# Changes to a minibinder for salutaridine reductase

The target is salutaridine reductase from fabids, possibly a single domain of it.

Target sequence: MGENAMSFRTILRQTYELTMSCLQTNYYGNKLVCKALIPLLQLSNSPRIVNVSSLFGQLQFVSNENARKELRNVDELTEEKVDKVVEGFLEDVKENLIDIKGWPTNYYAYIVSKAALNAYARVLGKNYPNIAINSVHPVYVKRTLLTTPG

Starting binder sequence: QRTITVAQAFPDPDDDGPLPLVHVDINNEKISLEVKRFEDGSIRYEFRDDDGNVLVTLEFDKNGTVLSAERN

Predicted complex (target, then binder):
Amino acid sequence: MGENAMSFRTILRQTYELTMSCLQTNYYGNKLVCKALIPLLQLSNSPRIVNVSSLFGQLQFVSNENARKELRNVDELTEEKVDKVVEGFLEDVKENLIDIKGWPTNYYAYIVSKAALNAYARVLGKNYPNIAINSVHPVYVKRTLLTTPG
Amino acid sequence: QRTITVAQAFPDPDDDGPLPLVHVDINNEKISLEVKRFEDGSIRYEFRDDDGNVLVTLEFDKNGTVLSAERN
């Protein structure tokens, strides 16, 4: 019992750390890059941000109903609201509440991180209508980003 | 046009394709981009104006994780 309990707590900590790493890379890091570059994009004639997303980032896979409803409400969506959804998800992972709160049972870190990435892109599109912001799914994307057309 | 590529550590579970990336097109002749690669595999992007002043610095580790993103 005690040994199994310690192994369970270790697994929970590792799960939370992996989930946080996924959010840091896919959501928080992307947001930092976009924010740093916005002033330069505003000086451009045809500014564009293209996020490489995933089919798993679609809101239909965000099975937590409250989170899905919040992220779907684009008219009222703000960066703070996206942050709060992500923070609530991370807390639910930390407290082992994924099942109870109705989050996806498989690939939940990836699903939530990509959904948040897409939601933030929608917020940017609202706040900066002169910037073309698109998401693409890399089903047959080979080296499109390493060979930029001039 | 200048495009910034941000690699991610977690592949798309539906696809073994390339790592998820963000691309940013800055089409302004008065902004130049300098890319520096370091021995530890990290990469620094420096965006400069015509006078050579650094406007933005982005830093990524060897796996493409953002280490910093700063405006000057």

All structures and outcomes described here are computed predictions, and none has been tested experimentally.

Round 1. A69S was strongly disfavored by the calculation, so the starting design remained the parent sequence. Ala69, on the binder's sixth strand, had rested against target Leu32, whereas the serine variant could not be placed on the target with confidence. Serine adds only a hydroxyl, which suggests that this greasy spot offers a polar group nothing to make up for the water it gives up.

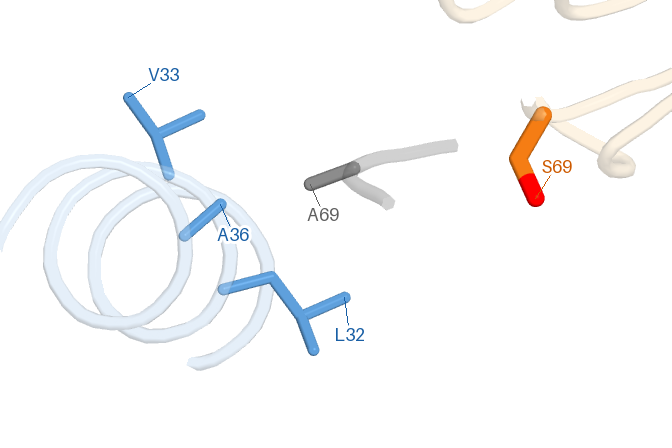
A69S is laid onto the parent's pose near target Leu32, Val33 and Ala36, with the old side chain gray, the new one orange and target residues blue. Each close-up shows one of several predicted models, with close polar atoms joined by dashes; the text goes by what most predictions agree on, which may be fewer bonds.

Round 2. R71W was predicted to be tolerated, with no clear gain, and was not kept. Arg71, also on the sixth strand, had lain against target Ala36 and Pro39, while the tryptophan covered Pro39 and Leu40. One nonpolar contact was exchanged for another, apparently on even terms.

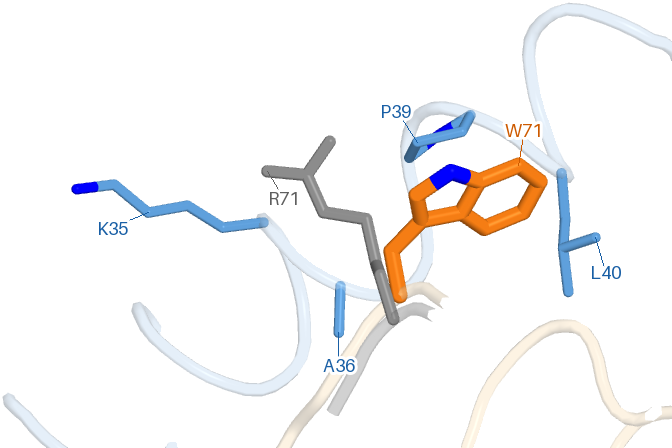
R71W is shown with target Lys35, Ala36, Pro39 and Leu40.

Round 3. L21V with E70A left predicted affinity about where it was, and the parent sequence stayed. On the second strand, Val21 preserved the main-chain hydrogen bond from Leu21 to target Val52, a bond that needs no particular side chain. Position 70, on the sixth strand, made no lasting contact as either residue. The binder shifted, and its Asp12 and Pro13 lost some packing against target aromatic rings, without evident cost.

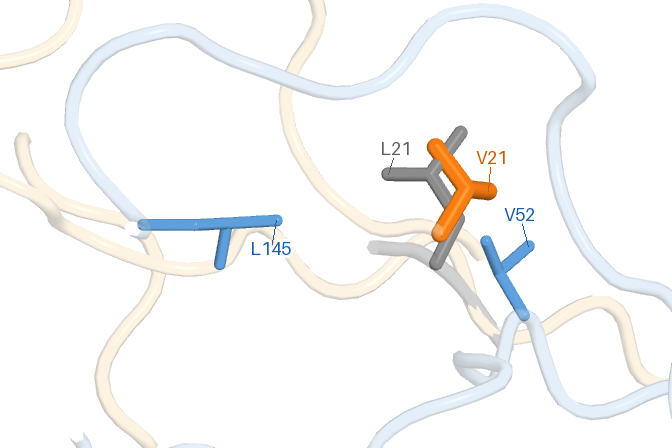
L21V is shown with target Val52 and Leu145.

Round 4. With V22L, computed binding went up, and this variant became the parent sequence. Val22, on the second strand, had only grazed target Asn30, Ile49, Val50 and Asn51. Leucine settled against Val33 and Cys34 of the target helix. Its extra reach probably let it bury a nonpolar surface that valine was too short to cover.

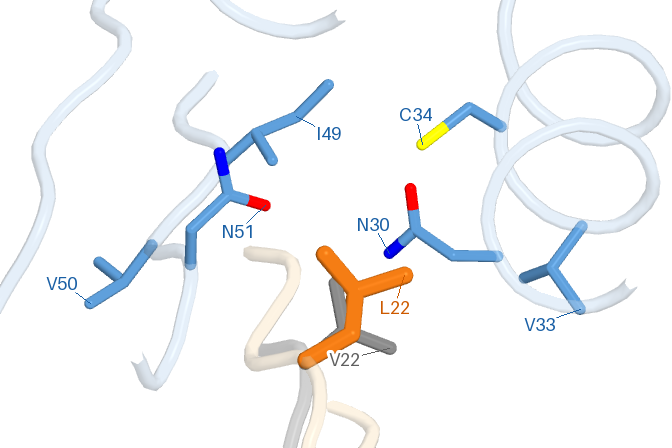
V22L is shown with target Asn30, Val33, Cys34, Ile49, Val50 and Asn51.

Round 5. I4V and G64L together were predicted to be very damaging and were discarded. Ile4, on the first strand, had made only glancing contact with target Val33 and Leu37, as had the loop residue Gly64 with target Thr25. The variant had no reliable binding mode, which such slight contacts do not explain. Replacing a loop glycine may have strained the binder itself, but the two changes were not separated.

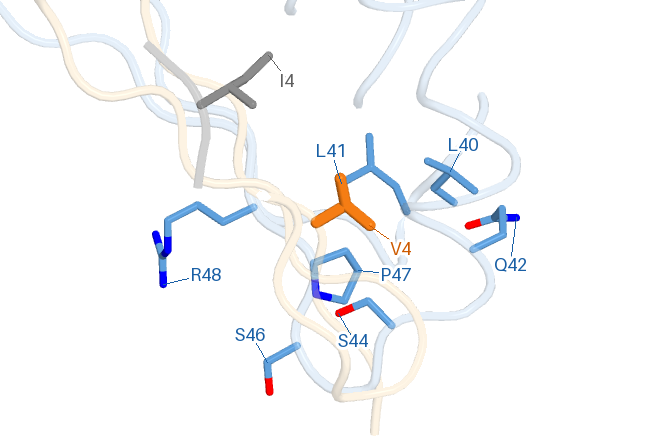
I4V is laid onto the parent's pose near target Leu40, Leu41, Ser44 and Arg48.

Round 6. The calculation was indifferent to G17L with V66A, both in loops, and the pair was not kept. Gly17 had brushed target Lys142, and leucine there found no steady partner. Ala66 sat against target Gly29 as valine had. Elsewhere, binder Thr65 gained a hydrogen bond to target Thr25 and binder Leu19 met target Leu146, while binder Leu21 left target Asn26, so gains and losses may have balanced.

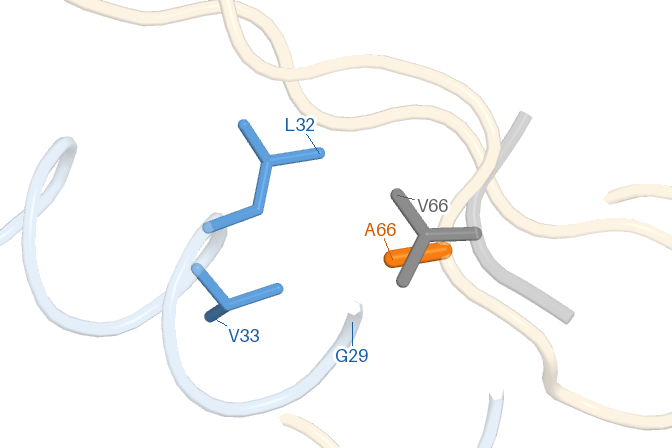
V66A is shown with target Gly29, Leu32 and Val33.

Round 7. V66A with R71V was predicted to be advantageous, and both changes entered the parent sequence. Ala66 again covered target Gly29, and Val71 kept the arginine's contact with target Ala36 while giving up Pro39. Binder Thr65 now leaned on target Gln24 and hydrogen-bonded to Thr25. That bond had appeared in both variants carrying Ala66, so the smaller residue may let this loop settle closer to the helix. It had brought no net gain in round 6, however, and neither change can be credited alone.

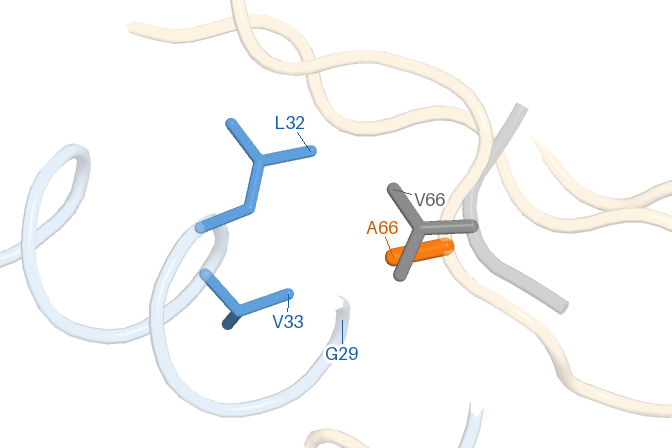
V66A is shown with target Gly29, Leu32 and Val33.

Round 8. D15E made no real difference to computed binding and was left behind. The loop residue Asp15 had formed a salt bridge with target Lys142, whereas the longer glutamate held no steady contact. Binder Pro13 also came away from target Phe56, Tyr107 and Tyr110. The salt bridge may have been worth little, as is common for ion pairs exposed to water.

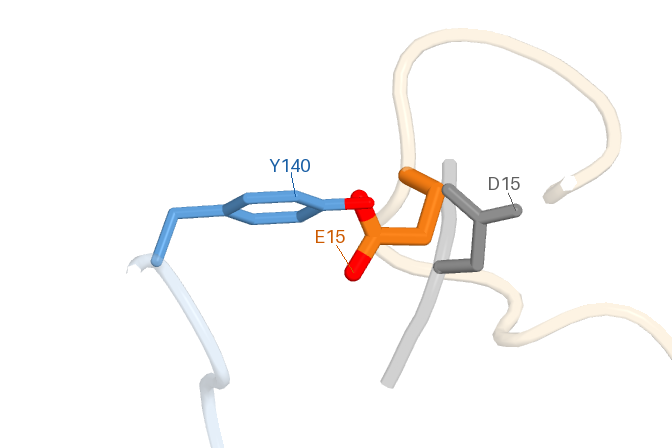
D15E is shown near target Tyr140, with the old binder laid onto the new pose.

Round 9. Predicted affinity was higher with D14F and G17L, and this variant became the parent sequence. Loop residue Asp14 had made a backbone hydrogen bond to target Lys142. Phe14 instead lay against target Phe56 and Tyr107, rings that suit an aromatic partner better than a carboxylate. Leu17, like the glycine, had no lasting contact. The binder also repositioned: its second strand lost the main-chain bonds from Leu21 and His23 to target Val52 and Val50, and its Phe10 left target Cys22. On the first strand, Arg2 gained backbone bonds to target Ser44 and Asn45, and Thr3 met Ser46. The aromatic packing is a plausible contributor, but it cannot be separated from G17L or the new pose.

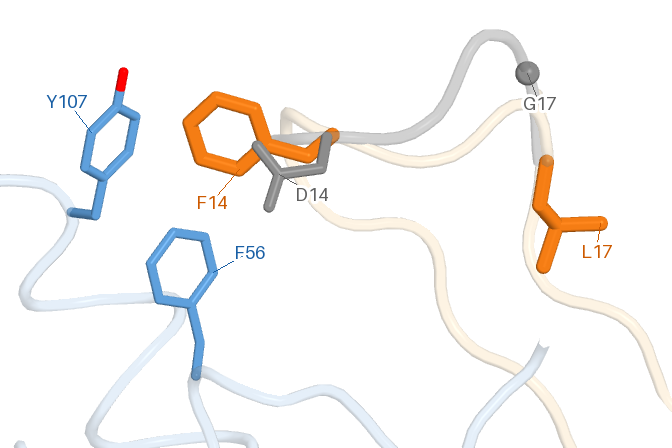
D14F and G17L are shown with target Phe56 and Tyr107.

Round 10. Q1Y with R2Y sent computed binding sharply down, and the parent sequence was retained. At the binder's N-terminus, Gln1 had skimmed target Asn45, and Arg2 had bonded through its backbone to Ser44 and Asn45. The tyrosines went to the target's C-terminus instead, Tyr1 making a main-chain bond to Gly150 and Tyr2 touching Pro149. In this shifted pose, binder Leu21 regained its bond to target Val52, but Thr3 and Ile4 lost contacts with target Ser46, Leu41 and Ser44. Dislodging the first strand probably cost more than the new contacts returned.

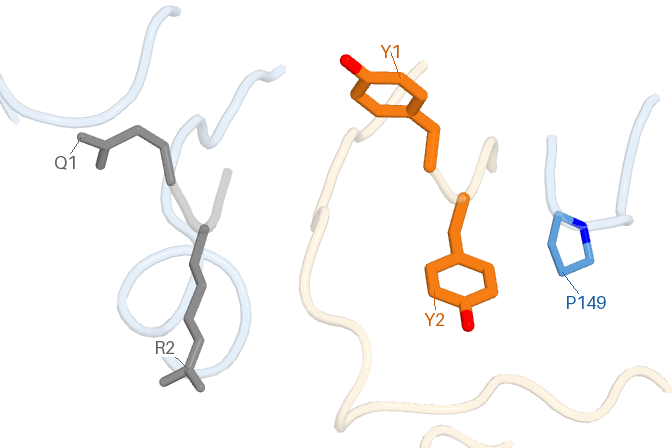
Q1Y and R2Y are shown near target Pro149, with the old binder laid onto the new pose.

Round 11. V6A with L58K was heavily disfavored by the calculation and was dropped. Val6, on the first strand, had touched target Leu37 and Leu41 while pairing its backbone with Arg48 and Val50. Leu58, on the fifth strand, had also pressed against Leu37. No dependable complex emerged for the variant. Alanine would leave a gap beside Leu37 and lysine would bring a charge to it, and either could have been responsible.

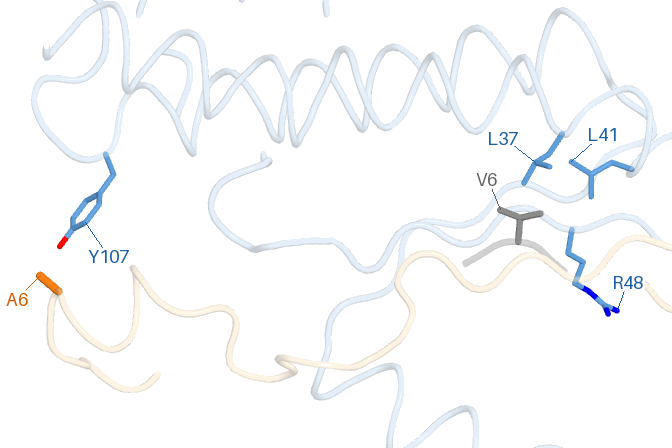
V6A is laid onto the parent's pose near target Leu37, Leu41, Arg48 and Tyr107.

Round 12. F60Q gave a much lower predicted affinity and was not kept. Phe60, on the fifth strand, had covered target Val33, whereas glutamine hydrogen-bonded to the backbone of target Gln24. The binder moved, gathering its Arg37, Gly41 and Ile43 around that same Gln24, while its Gln8 left target Asn30 and Val33 and its Thr3 left Ser46. The new polar contacts seem to have been a poor substitute for burying Val33 under a ring.

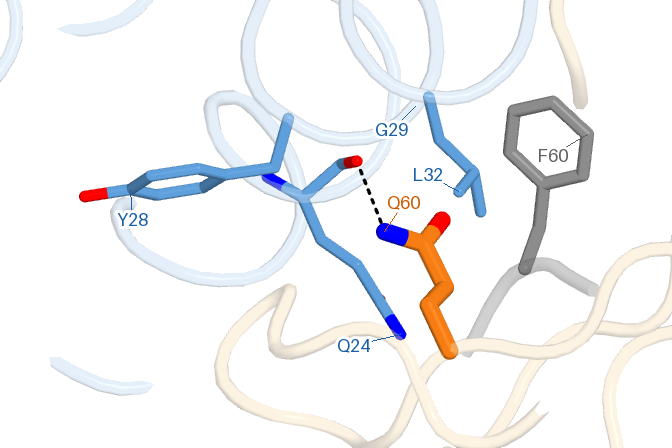
F60Q is shown near target Gln24, Tyr28, Gly29 and Leu32, with the old binder laid onto the new pose.

Round 13. R2E was predicted to be tolerated but no better, so Arg2 stayed. Glutamate kept the backbone hydrogen bonds to target Ser44 and Asn45 and added one to Ser46. Since reversing the charge mattered so little, this first-strand position appears to work through its main chain, although round 10 cautions against assuming that any side chain will do.

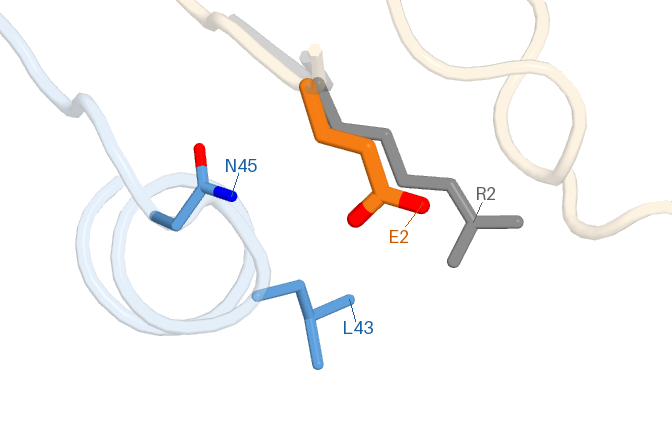
R2E is shown with target Leu43 and Asn45.

Round 14. Computed binding fell steeply with V56D and S68A, and neither was carried forward. Val56, on the fifth strand, had nestled among target Ala36, Leu37 and Leu40, while Ser68, on the sixth, had scarcely reached Leu32. The variant could not be docked convincingly. A carboxylate in that hydrophobic patch is the likelier cause, though it was not tested alone.

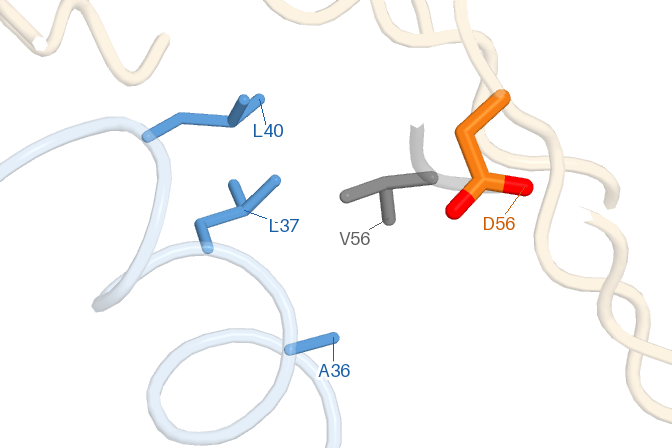
V56D is laid onto the parent's pose near target Ala36, Leu37 and Leu40.

Round 15. The pair F14Y and L58Q was predicted to be severely damaging, leaving the parent sequence in place. Phe14 had lain against target Phe56 and Tyr107, and Leu58 against target Leu37, but the variant's position on the target was uncertain. Tyrosine preserves the ring, so suspicion falls more on the glutamine. Together with round 11, this suggests that position 58 needs to be nonpolar, although both rounds included a second change.

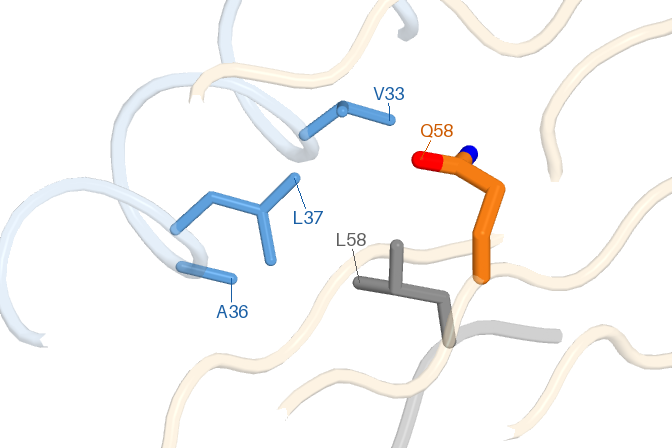
L58Q is laid onto the parent's pose near target Val33, Ala36 and Leu37.

Round 16. F47R with A66R made predicted affinity far lower and was rejected. Phe47, on the fourth strand, had contacted target Leu37 and Leu40, and Ala66 had sat close against target Gly29. No trustworthy arrangement was found for the variant. One arginine would put a charge against leucines, and the other a long chain where only small residues had fitted, so either could account for the loss.

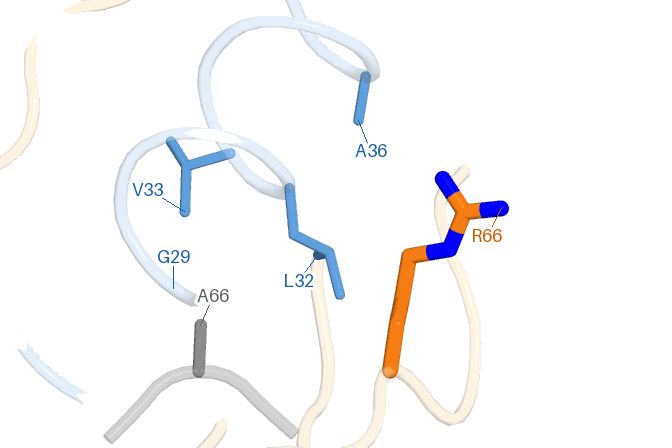
A66R is laid onto the parent's pose near target Gly29, Leu32, Val33 and Ala36.

Round 17. The calculation strongly disfavored T3Q with F10T, and both were set aside. Thr3, on the first strand, had touched target Ser46, which glutamine did not hold. The loop residue Phe10 had spanned target Thr25, Asn26, Asn30 and Leu117, with a backbone hydrogen bond to Lys114. Threonine managed only contact with Thr25 and a hydrogen bond to Asn26. As the pose shifted, binder Pro20 left target Thr25 and binder Ile31 reached target Leu40. Threonine was probably too small to fill the ring's site, though T3Q may have contributed.

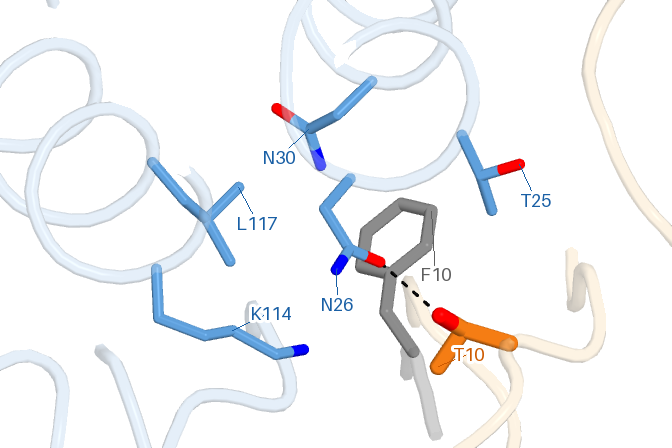
F10T is shown with target Thr25, Asn26, Asn30, Lys114 and Leu117.

Round 18. With L55Y and V56T, both on the fifth strand, computed binding went down, and the parent sequence stood. Tyr55 kept the leucine's contact with target Leu40 and extended to Leu43. Thr56 retained only target Ala36, losing Leu37 and Leu40. Binder Ile31 gained contact with Leu40, while binder Thr65 lost its packing against target Thr25. Threonine has nearly the shape of valine, so its polarity may be the problem. That would fit the larger loss with aspartate in round 14, but neither change was isolated.

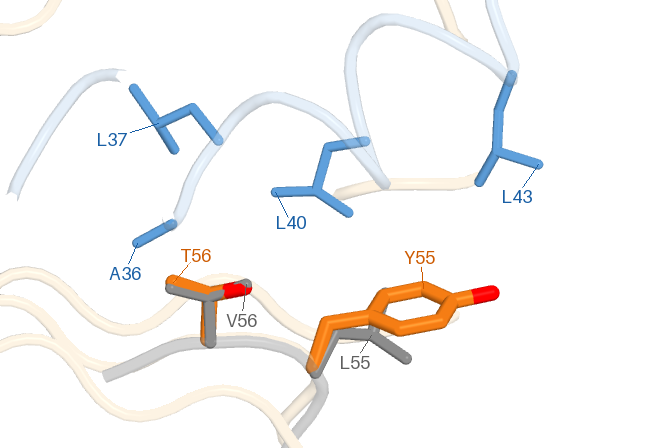
V56T and L55Y are shown with target Ala36, Leu37, Leu40 and Leu43.

Round 19. D12E with F47L was predicted to be highly damaging and was not adopted. In the loop, Glu12 kept the aspartate's contacts with target Ser54 and Tyr110 and added a hydrogen bond to the tyrosine. Leu47 still touched target Leu37 and Leu40, so the local contacts do not explain the result. The binder shifted, however, and despite new contacts from its Ile4, Leu19 and Leu21, its Arg2 and Thr3 let go of target Ser44, Asn45 and Ser46. Losing that anchorage may have been the cost.

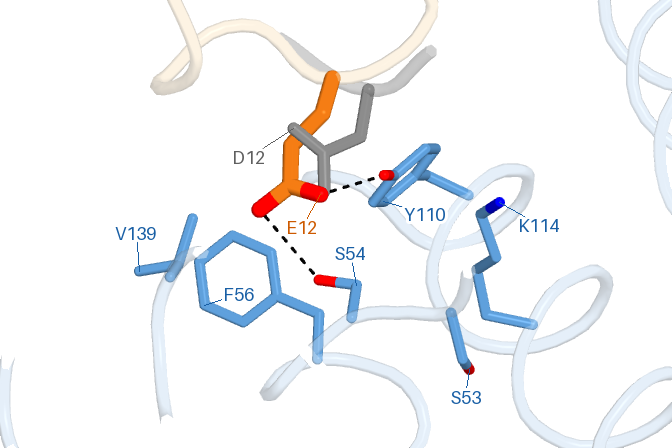
D12E is shown with target Ser53, Ser54, Phe56, Tyr110, Lys114 and Val139.

The best design overall was the one from round 9, carrying D14F, G17L, V22L, V66A and R71V. Its interface was modelled with confidence, and its predicted affinity was far higher than that of the starting design.

Final binder sequence: QRTITVAQAFPDPFDDLPLPLLHVDINNEKISLEVKRFEDGSIRYEFRDDDGNVLVTLEFDKNGTALSAEVN

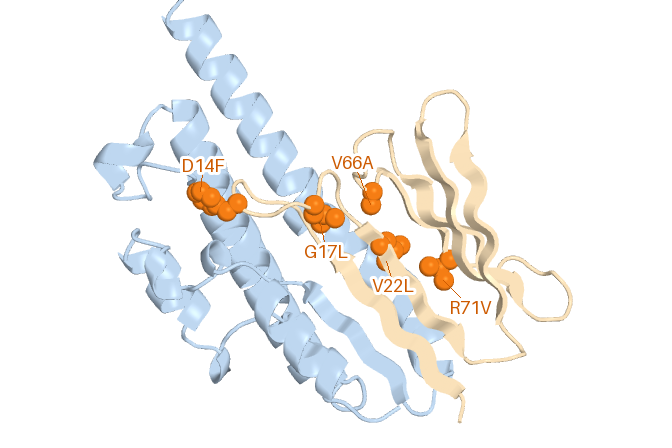
The whole final complex is shown with the target pale blue, the binder pale orange and the side chains that differ from the start as orange spheres.

The predictions favor a binder that covers the target's helical face, from Gly29 to Leu41, with nonpolar side chains. They favor Leu22 and Phe60 against target Val33, and Ala69 against target Leu32, each supported by a single change. Paired changes also point to hydrophobic residues at binder positions 6, 47, 56 and 58, around target Leu37 and its neighbors. A small residue suits position 66 opposite target Gly29, while position 71 is more permissive.

Beside that face, the preferred design pairs the backbone of its first strand, through Ile4, Val6 and Gln8, with target Arg48, Val50 and Val52, and anchors Arg2 at target Ser44 and Asn45. In the following loop, it sets the ring of Phe10 between target Asn26 and Leu117, hydrogen-bonds Asp12 to target Ser54, and lays Phe14 against target Phe56 and Tyr107.

The calculations argue against polar or charged groups on the helical face, even a single hydroxyl, against shrinking the large aromatic residues, and against changes that pull the first strand away. Extra hydrogen bonds did not make up for those losses.